# Editing an antibody against a cyanobacterial thioesterase

An arginine on a target loop stands out at this site: in the starting model, it forms salt bridges to both antibody chains. Beside it lie strands bearing a mix of polar and hydrophobic side chains. The target is 1,4-dihydroxy-2-naphthoyl-CoA hydrolase from Cyanophyceae, and the binder is an antibody Fv.

Target sequence: MNPTPLRDYQRTVHFADTDAAGVVYFANLLRFCHEAYEDALAQLGVDLRQFFSNSGLIVPITEAQIRFLKPLYCGDRLRVTIDPQRLDTSRFQLTYTLYNEGGDRVAIAQTQHMCLQLPHRQRVPIPDPLPAWLKSAPEEASDRED

Starting Fv: VH: QVQLQESGPGLVAPSQSLSITCTVSGFSLTSYDVNWVRQPPGKGLEWLGMILTYGHTSYNSALKSRLSISKDNSKSQVFLKMNSLHTDDTARYYCARGYRLALDYWGQGTTVTVSS VL: DIVLTQSPASLSASVGETVTITCRASGNVIFVLAWYQQKQGKSPQLLVYYANRLYDGVPSRFSGSGSGTQYSLKINSLQPDDFGSYYCQHDLERMTFGGGTKLEIK

The two are predicted to dock like this:
């Protein structure tokens, strides 16, 4: 592949992630997706403190969907993959797949993001370095540039 | 270019085993899932199973006891084995690349005939 | 397992018409639904993924829509090359296909 794929996000489920039934509380699965998004940004060289500082450019999430397949328990290892895709000049979409240690899919999620300029919240183009990531997704990436 | 190509036996006797090899190029088996799908003559598509990037397999519930999928990442090959063949296993067998929870590239398929 | 029911099973239409094919899922598949076209004697080709995202190179006269358990593929201004069979597909734990819709020239 011409672009190098990012490493998948991995983490251990902690006691605090679980609910009274002993499984990951459902809302925390979206938090794990956001952790994976933050990890991807960091791998791209984005300074997270600056990126999330509201200091001009903001990238709010405008929509989220998730399907729950299998439970996760305290102590489980999970892996999150991201399929990024550009929607238009100012919007992109991330599709997350969450896997347990055995390789089972445990959840699928999708978030949509919009790039806005403060203070008036007008739409602006997706900022560097994100366009290269959005083009280089394994499913979107091709060998034709090589 | 992304390509998948199936290689199988063509004709197989009932009760025997089927082995089909899918050779892929233009992508890595460590980055993409591969799925097996068959199509009996004049009928629809039937998913058989898949192998995920990390080696996890999943199978059609009705066929699970007869199916085995494996791969060799270094040879870019995925293998389908089906035991205890019946004449109604006659079909065109495809391998296809998993992408965005769909199948974006398909092989041309190989026809397997189980003669009674 | 999710069961996908396509309708109609077959459909006759003329070049230039607009047709809609439906796919009903036995459970909520939220956005995980794809559509394929298969021409006689050929391998299936991906048209739509994530319910409504057009695969690269697919003409814009194709569109997918739907949510929950009800999904549709719409083909505007049919061309001669559009006749063939169409399948919906879902994947999460196990993959499933709909029974297919055969689109024939009237």
């Amino acid at each position: 592949m011409n672009p190098t794929p990012l490493r998948d996000y991995q983490r251990t489920v902690h006691f605090a992630d679980t609910d009274a039934a002993g499984v990951v509380y459902f809302a925390n699965l979206l938090r794990f997706c956001h952790e994976a998004y933050e990890d991807a940004l960091a791998q791209l060289g984005v300074d997270l403190r600056q990126f999330f500082s509201n200091s001009g450019l903001i990238v709010p999430i405008t929509e989220a969907q998730i399907r729950f397949l299998k439970p996760l328990y305290c102590g489980d290892r999970l892996r999150v993959t991201i399929d990024p895709q550009r929607l238009d000049t100012s919007r992109f979409q991330l599709t997350y797949t969450l896997y347990n240690e055995g390789g089972d899919r445990v959840a699928i999620a999708q978030t949509q993001h919009m790039c806005l300029q403060l203070p008036h919240r007008q739409r602006v183009p997706i900022p560097d370095p994100l366009p290269a990531w959005l083009k280089s997704a394994p499913e979107e990436a091709s060998d034709r540039e090589d | 270019q992304v390509q998948l190509q199936e290689s199988g036996p063509g004709l197989v006797a009932p009760s025997q085993s089927l082995s089909i090899t899918c050779t892929v190029s233009g992508f890595s088996l460590t980055s993409y899932d591969v799925n097996w799908v068959r199509q009996p003559p004049g009928k629809g598509l039937e998913w058989l199973g898949m192998i995920l990037t990390y080696g996890h397999t999943s199978y059609n519930s009705a066929l699970k006891s007869r199916l085995s999928i494996s791969k060799d990442n270094s040879k870019s090959q995925v293998f389908l084995k089906m035991n205890s063949l019946h004449t109604d296993d006659t079909a065109r067998y495809y391998c296809a690349r998993g992408y965005r929870l769909a199948l974006d590239y398909w092989g041309q398929g190989t026809t397997v005939t189980v003669s009674s | 397992d999710i069961v996908l029911t396509q309708s109609p099973a077959s459909l006759s239409a003329s070049v230039g018409e607009t047709v809609t094919i439906t796919c009903r899922a036995s459970g909520n598949v939220i956005f995980v639904l794809a559509w394929y076209q298969q021409k006689q004697g050929k391998s299936p080709q991906l048209l739509v993924y994530y319910a409504n995202r057009l695969y690269d190179g697919v003409p814009s006269r194709f569109s997918g829509s739907g949510s929950g358990t009800q999904y549709s593929l719409k083909i505007n201004s049919l061309q001669p090359d559009d006749f063939g069979s169409y399948y919906c597909q879902h994947d999460l734990e196990r993959m499933t296909f709909g029974g297919g819709t055969k689109l024939e020239i009237k």

All structures and outcomes here are computed, and none is measured in the laboratory. Residues are numbered sequentially along each chain, without a standard antibody scheme. Each design is built on and compared with the current lead, initially the starting Fv.

## Light-chain E93D

Light-chain Glu93, in CDR-L3, only grazes target Lys70. Shortening it to aspartate is predicted to impair binding, and the edit is dropped. No reliable binding pose emerges, and so faint an original contact does little to explain why.

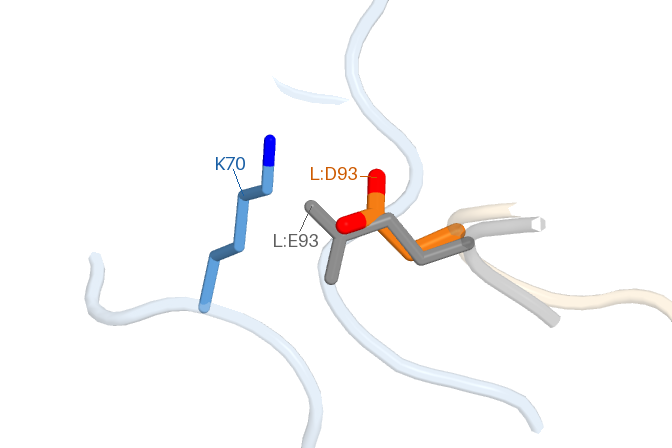
Light-chain E93D beside target Lys70, with the old side chain in gray, the new one in orange and target residues in blue. These views use one predicted model apiece and draw its polar contacts as dashes; a bond that most other predictions lack is treated as absent in the text.

## Heavy-chain Y99D

Heavy-chain Tyr99, in CDR-H3, brushes target Pro138 and Glu139. With aspartate here, predicted binding is much weaker, so tyrosine stays. The model cannot place the antibody with confidence. A negative charge near Glu139 may be unwelcome, or the ring may support the loop's shape.

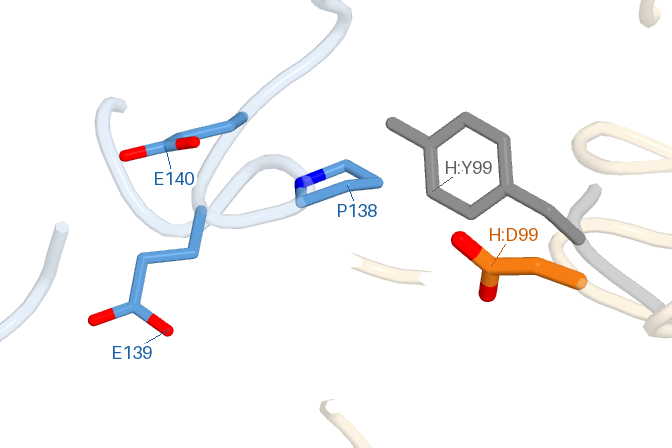
Heavy-chain Y99D with target Pro138, Glu139 and Glu140.

## Heavy-chain L101K

Heavy-chain Leu101, also in CDR-H3, rests against target Ile108. The lysine design is a far better predicted binder and becomes the current lead.

Lys101 still meets Ile108, lies along target Arg105 and hydrogen bonds to target Thr97. Lysine probably suits this partly polar surface because its hydrocarbon stem can pack while its amine reaches a hydroxyl. Heavy-chain Leu52, Tyr54 and His56 also gain packing, against target Tyr99, Asp8 and Gly102 respectively. Heavy-chain Asp33 loses its salt bridge to Arg105, and His56 its hydrogen bond to target Asp104.

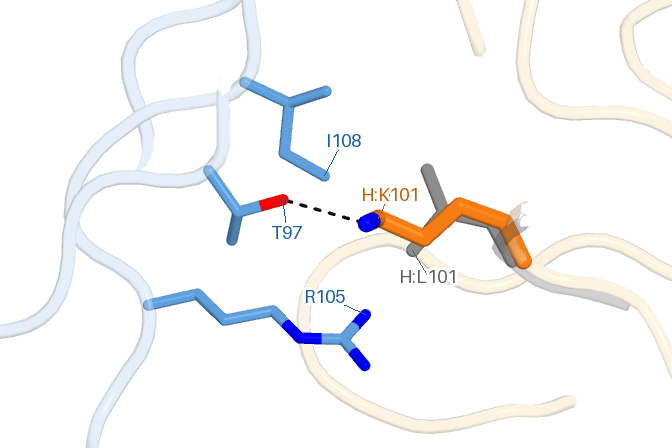
Heavy-chain L101K with target Thr97, Arg105 and Ile108.

## Light-chain L92W

Light-chain Leu92, in CDR-L3, packs against target Arg67 and Leu69 and makes a backbone hydrogen bond with target Arg105. Tryptophan is strongly disfavored by the calculation and is discarded. It yields no dependable pose, perhaps because its double ring is too bulky for the space.

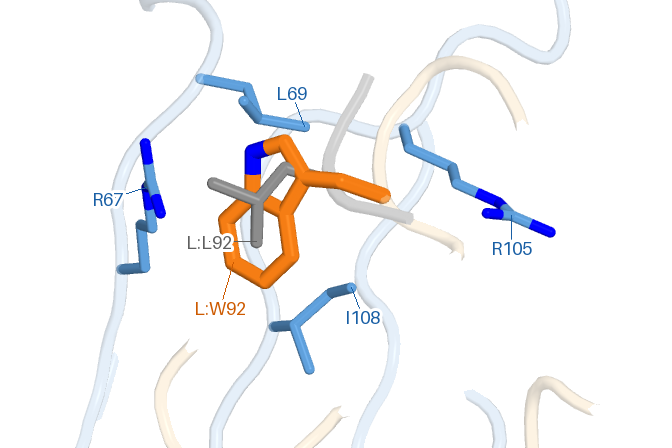
Light-chain L92W with target Arg67, Leu69, Arg105 and Ile108.

## Heavy-chain R100D

Heavy-chain Arg100, in CDR-H3, forms a salt bridge with target Asp83, hydrogen bonds to the Pro84 backbone and lies against Gln85. Reversing its charge is predicted to impair binding severely, and arginine is retained.

Asp100 finds target Gln85 and Lys135 as polar partners but sits close to the like-charged Asp83. The antibody shifts, and heavy-chain Tyr32 loses its hold on target Pro138. Replacing attraction with repulsion is the likely cause.

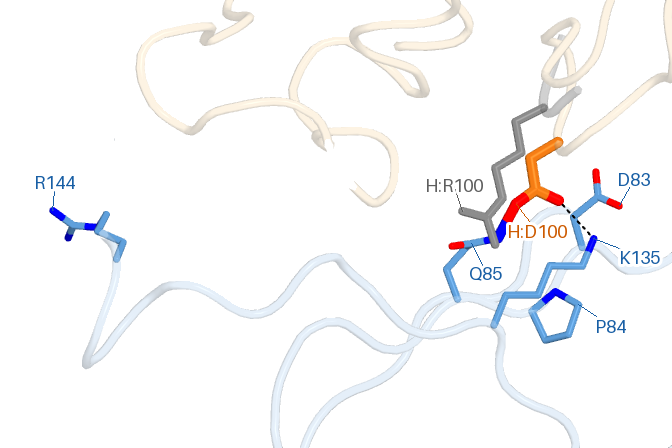
Heavy-chain R100D with target Asp83, Pro84, Gln85 and Lys135.

## Heavy-chain F27Y

Heavy-chain Phe27, in CDR-H1, has no lasting contact with the target. Tyrosine leaves predicted binding essentially unchanged and is not adopted. It finds no steady partner either, so the added hydroxyl apparently has little to do.

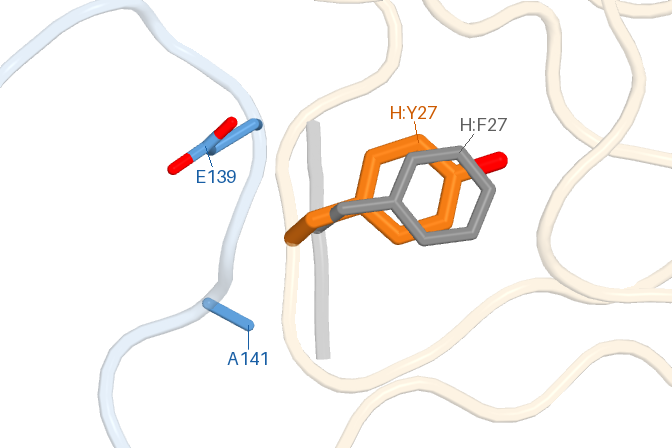
Heavy-chain F27Y with target Glu139 and Ala141.

## Light-chain F31I/Y50R

Light-chain Phe31, in CDR-L1, covers target Thr95, Ile108, Ala109 and Gln110. Light-chain Tyr50, in CDR-L2, also packs on Thr95 and hydrogen bonds to target Asp83. Replacing both gives a much poorer predicted binder, and neither edit is kept. No convincing pose is found. Losing flat rings that lie across the strands could be responsible, but the two edits cannot be judged separately.

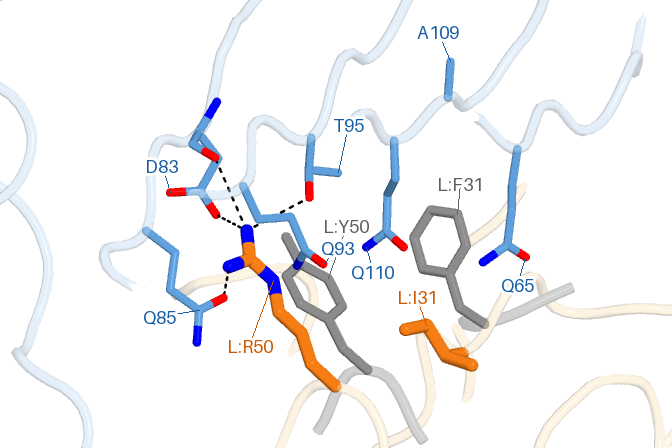
Light-chain F31I/Y50R with target Gln65, Asp83, Thr95, Ala109 and Gln110.

## Light-chain D91Q

Light-chain Asp91, in CDR-L3, holds target Arg105 through a salt bridge and a backbone hydrogen bond. Predicted binding is far weaker with glutamine, so aspartate remains. The pose becomes uncertain. A neutral amide cannot replace the charge pairing, which may matter especially now that heavy-chain Asp33 no longer bridges to this arginine.

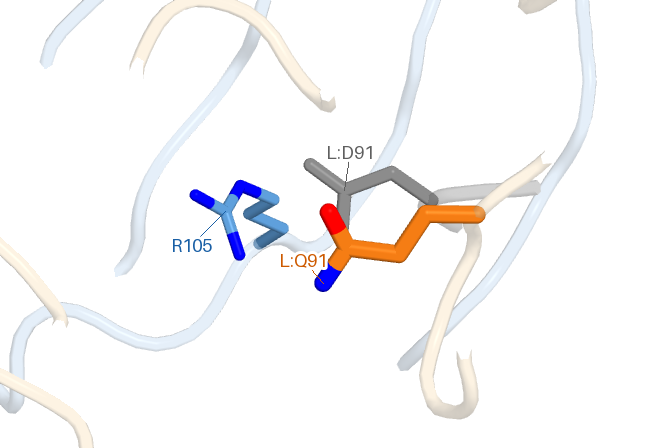
Light-chain D91Q with target Arg105.

## Light-chain L92F

Light-chain Leu92, lying against target Arg67 and Leu69, now becomes phenylalanine. The calculation strongly disfavors this design, and leucine stays.

Phe92 preserves the old contacts and adds target Ile108, but neighboring light-chain Asp91 loses its backbone hydrogen bond to target Arg105. Together with the tryptophan result, this suggests that an aromatic ring here disturbs the fit of CDR-L3.

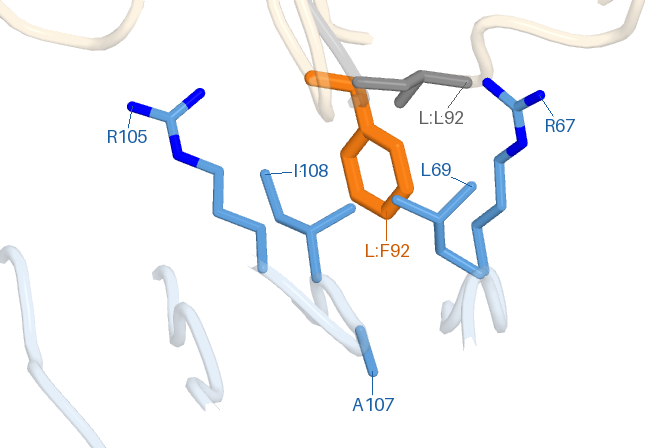
Light-chain L92F with target Arg67, Leu69, Arg105 and Ile108.

## Light-chain I30L/R53V

Light-chain Ile30, in CDR-L1, packs against target Arg67, while light-chain Arg53, in CDR-L2, hydrogen bonds to target Gln93. The paired edits make little difference to predicted binding and are set aside.

Leu30 reaches both Arg67 and target Ile108, and Val53 leans on target Gln85. The antibody also shifts, costing heavy-chain Tyr32 and Leu52 their contacts with target Pro138 and Tyr99. Gains and losses may simply cancel.

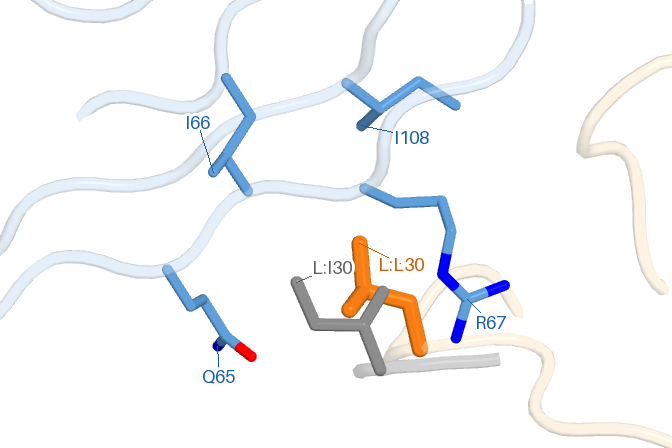
Light-chain I30L with target Gln65, Arg67 and Ile108.

## Heavy-chain F27V

Heavy-chain Phe27, still without a steady target partner, is changed to valine. Predicted binding is about the same, and the current lead stands. Val27 does touch target Glu139, but this peripheral position seems indifferent among the side chains tried.

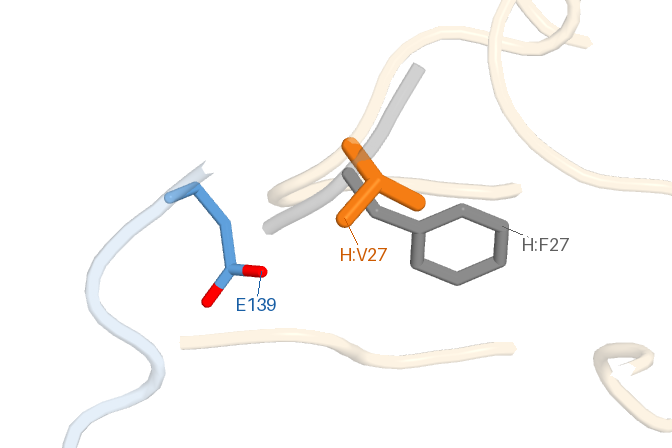
Heavy-chain F27V with target Glu139.

## Heavy-chain Y54F

Heavy-chain Tyr54, in CDR-H2, packs against target Asp8 and Arg79 and hydrogen bonds to Asp8. Removing its hydroxyl is predicted to improve binding, and this design becomes the current lead.

Phe54 gives up Asp8 and settles against Arg79 and target Tyr99, while light-chain Leu92 loses contact with target Leu69. An exposed hydrogen bond competes with water and often contributes little, so the new ring packing may be worth more.

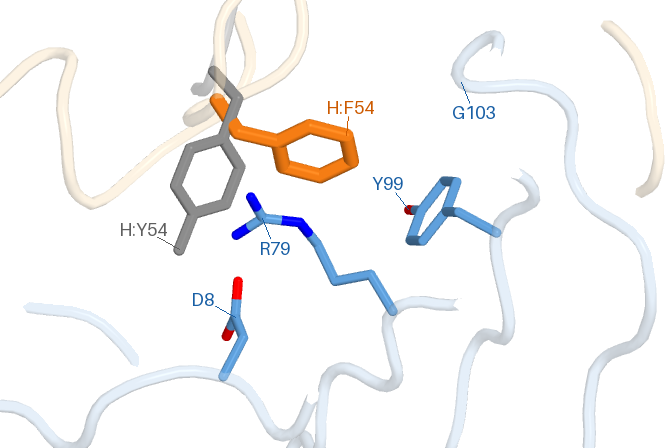
Heavy-chain Y54F with target Asp8, Arg79 and Tyr99.

## Light-chain L33F/R53K

Light-chain Leu33, in CDR-L1, makes no consistent target contact, and light-chain Arg53 now only skims target Gln85, Leu87, Gln93 and Gln112. The double edit is favored by the calculation, and both changes enter the current lead.

Phe33 makes no steady contact either, and Lys53 just grazes Leu87. Elsewhere, light-chain Ile30 and Val32 close onto target Ile108, and light-chain Leu92 regains target Leu69. Heavy-chain Lys101 leaves Ile108, and light-chain Tyr50 loses its bond to target Asp83. The benefit may come indirectly from reseating CDR-L1, though neither edit can be credited alone.

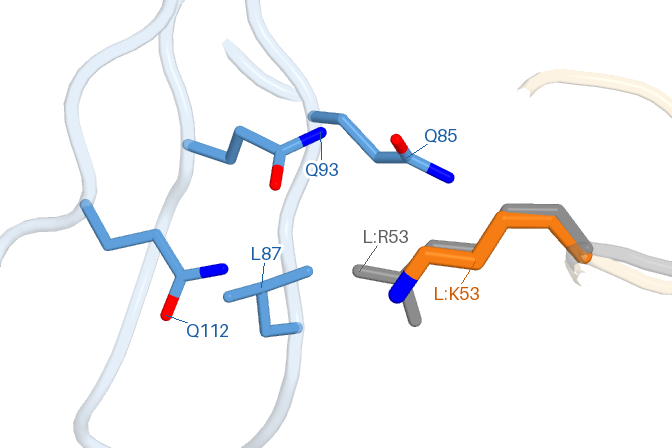
Light-chain R53K with target Gln85, Leu87, Gln93 and Gln112.

## Heavy-chain R100K

Heavy-chain Arg100, which engages target Asp83, Pro84 and Gln85, is changed to lysine. The calculation shows no clear preference, so arginine stays. Lys100 preserves the salt bridge, the hydrogen bond to the Pro84 backbone and the packing on Gln85. Set beside the aspartate result, this suggests that a long, positive side chain is what counts.

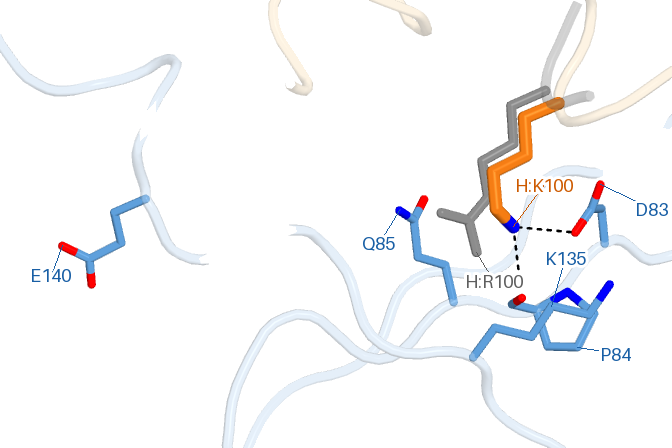
Heavy-chain R100K with target Asp83, Pro84 and Gln85.

## The resulting antibody

The best design carries heavy-chain Y54F/L101K and light-chain L33F/R53K. Its predicted binding is much stronger than that of the starting Fv, and its interface is modelled with confidence.

Final Fv: VH: QVQLQESGPGLVAPSQSLSITCTVSGFSLTSYDVNWVRQPPGKGLEWLGMILTFGHTSYNSALKSRLSISKDNSKSQVFLKMNSLHTDDTARYYCARGYRKALDYWGQGTTVTVSS VL: DIVLTQSPASLSASVGETVTITCRASGNVIFVFAWYQQKQGKSPQLLVYYANKLYDGVPSRFSGSGSGTQYSLKINSLQPDDFGSYYCQHDLERMTFGGGTKLEIK

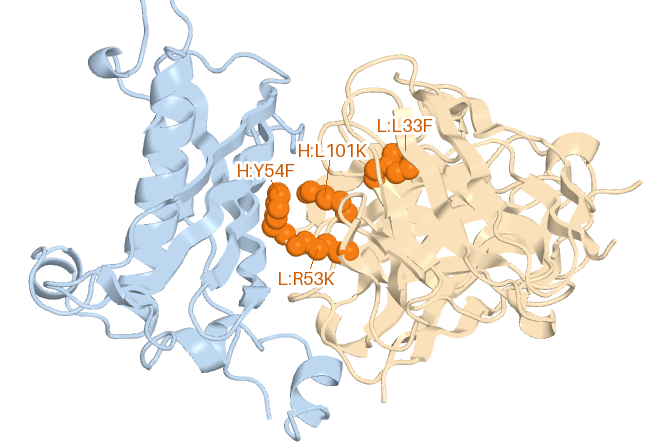
The final complex, with the target in pale blue, the antibody in pale orange and side chains that differ from the start as orange spheres.

## What this target wants from a binder

The predictions favor complementary charges at two places: light-chain Asp91 against target Arg105, and arginine or lysine at heavy-chain 100 against target Asp83. They also favor lysine at heavy-chain 101, reaching target Thr97 despite the nearby positive charge of Arg105.

Around these polar contacts, they favor well-fitted packing: heavy-chain Phe54 against target Arg79 and Tyr99, and light-chain Leu92 against target Arg67 and Leu69. Light-chain Ile30, Phe31 and Val32 cover target Ile108, with light-chain Tyr50 on target Thr95. Light-chain Phe33 and Lys53 are supported only as a pair, while heavy-chain 27 appears tolerant.

The calculation argues against aspartate at heavy-chain 99 or 100, a neutral amide at light-chain 91, bulky aromatics at light-chain 92, shortening light-chain Glu93, and the combined light-chain F31I/Y50R edits.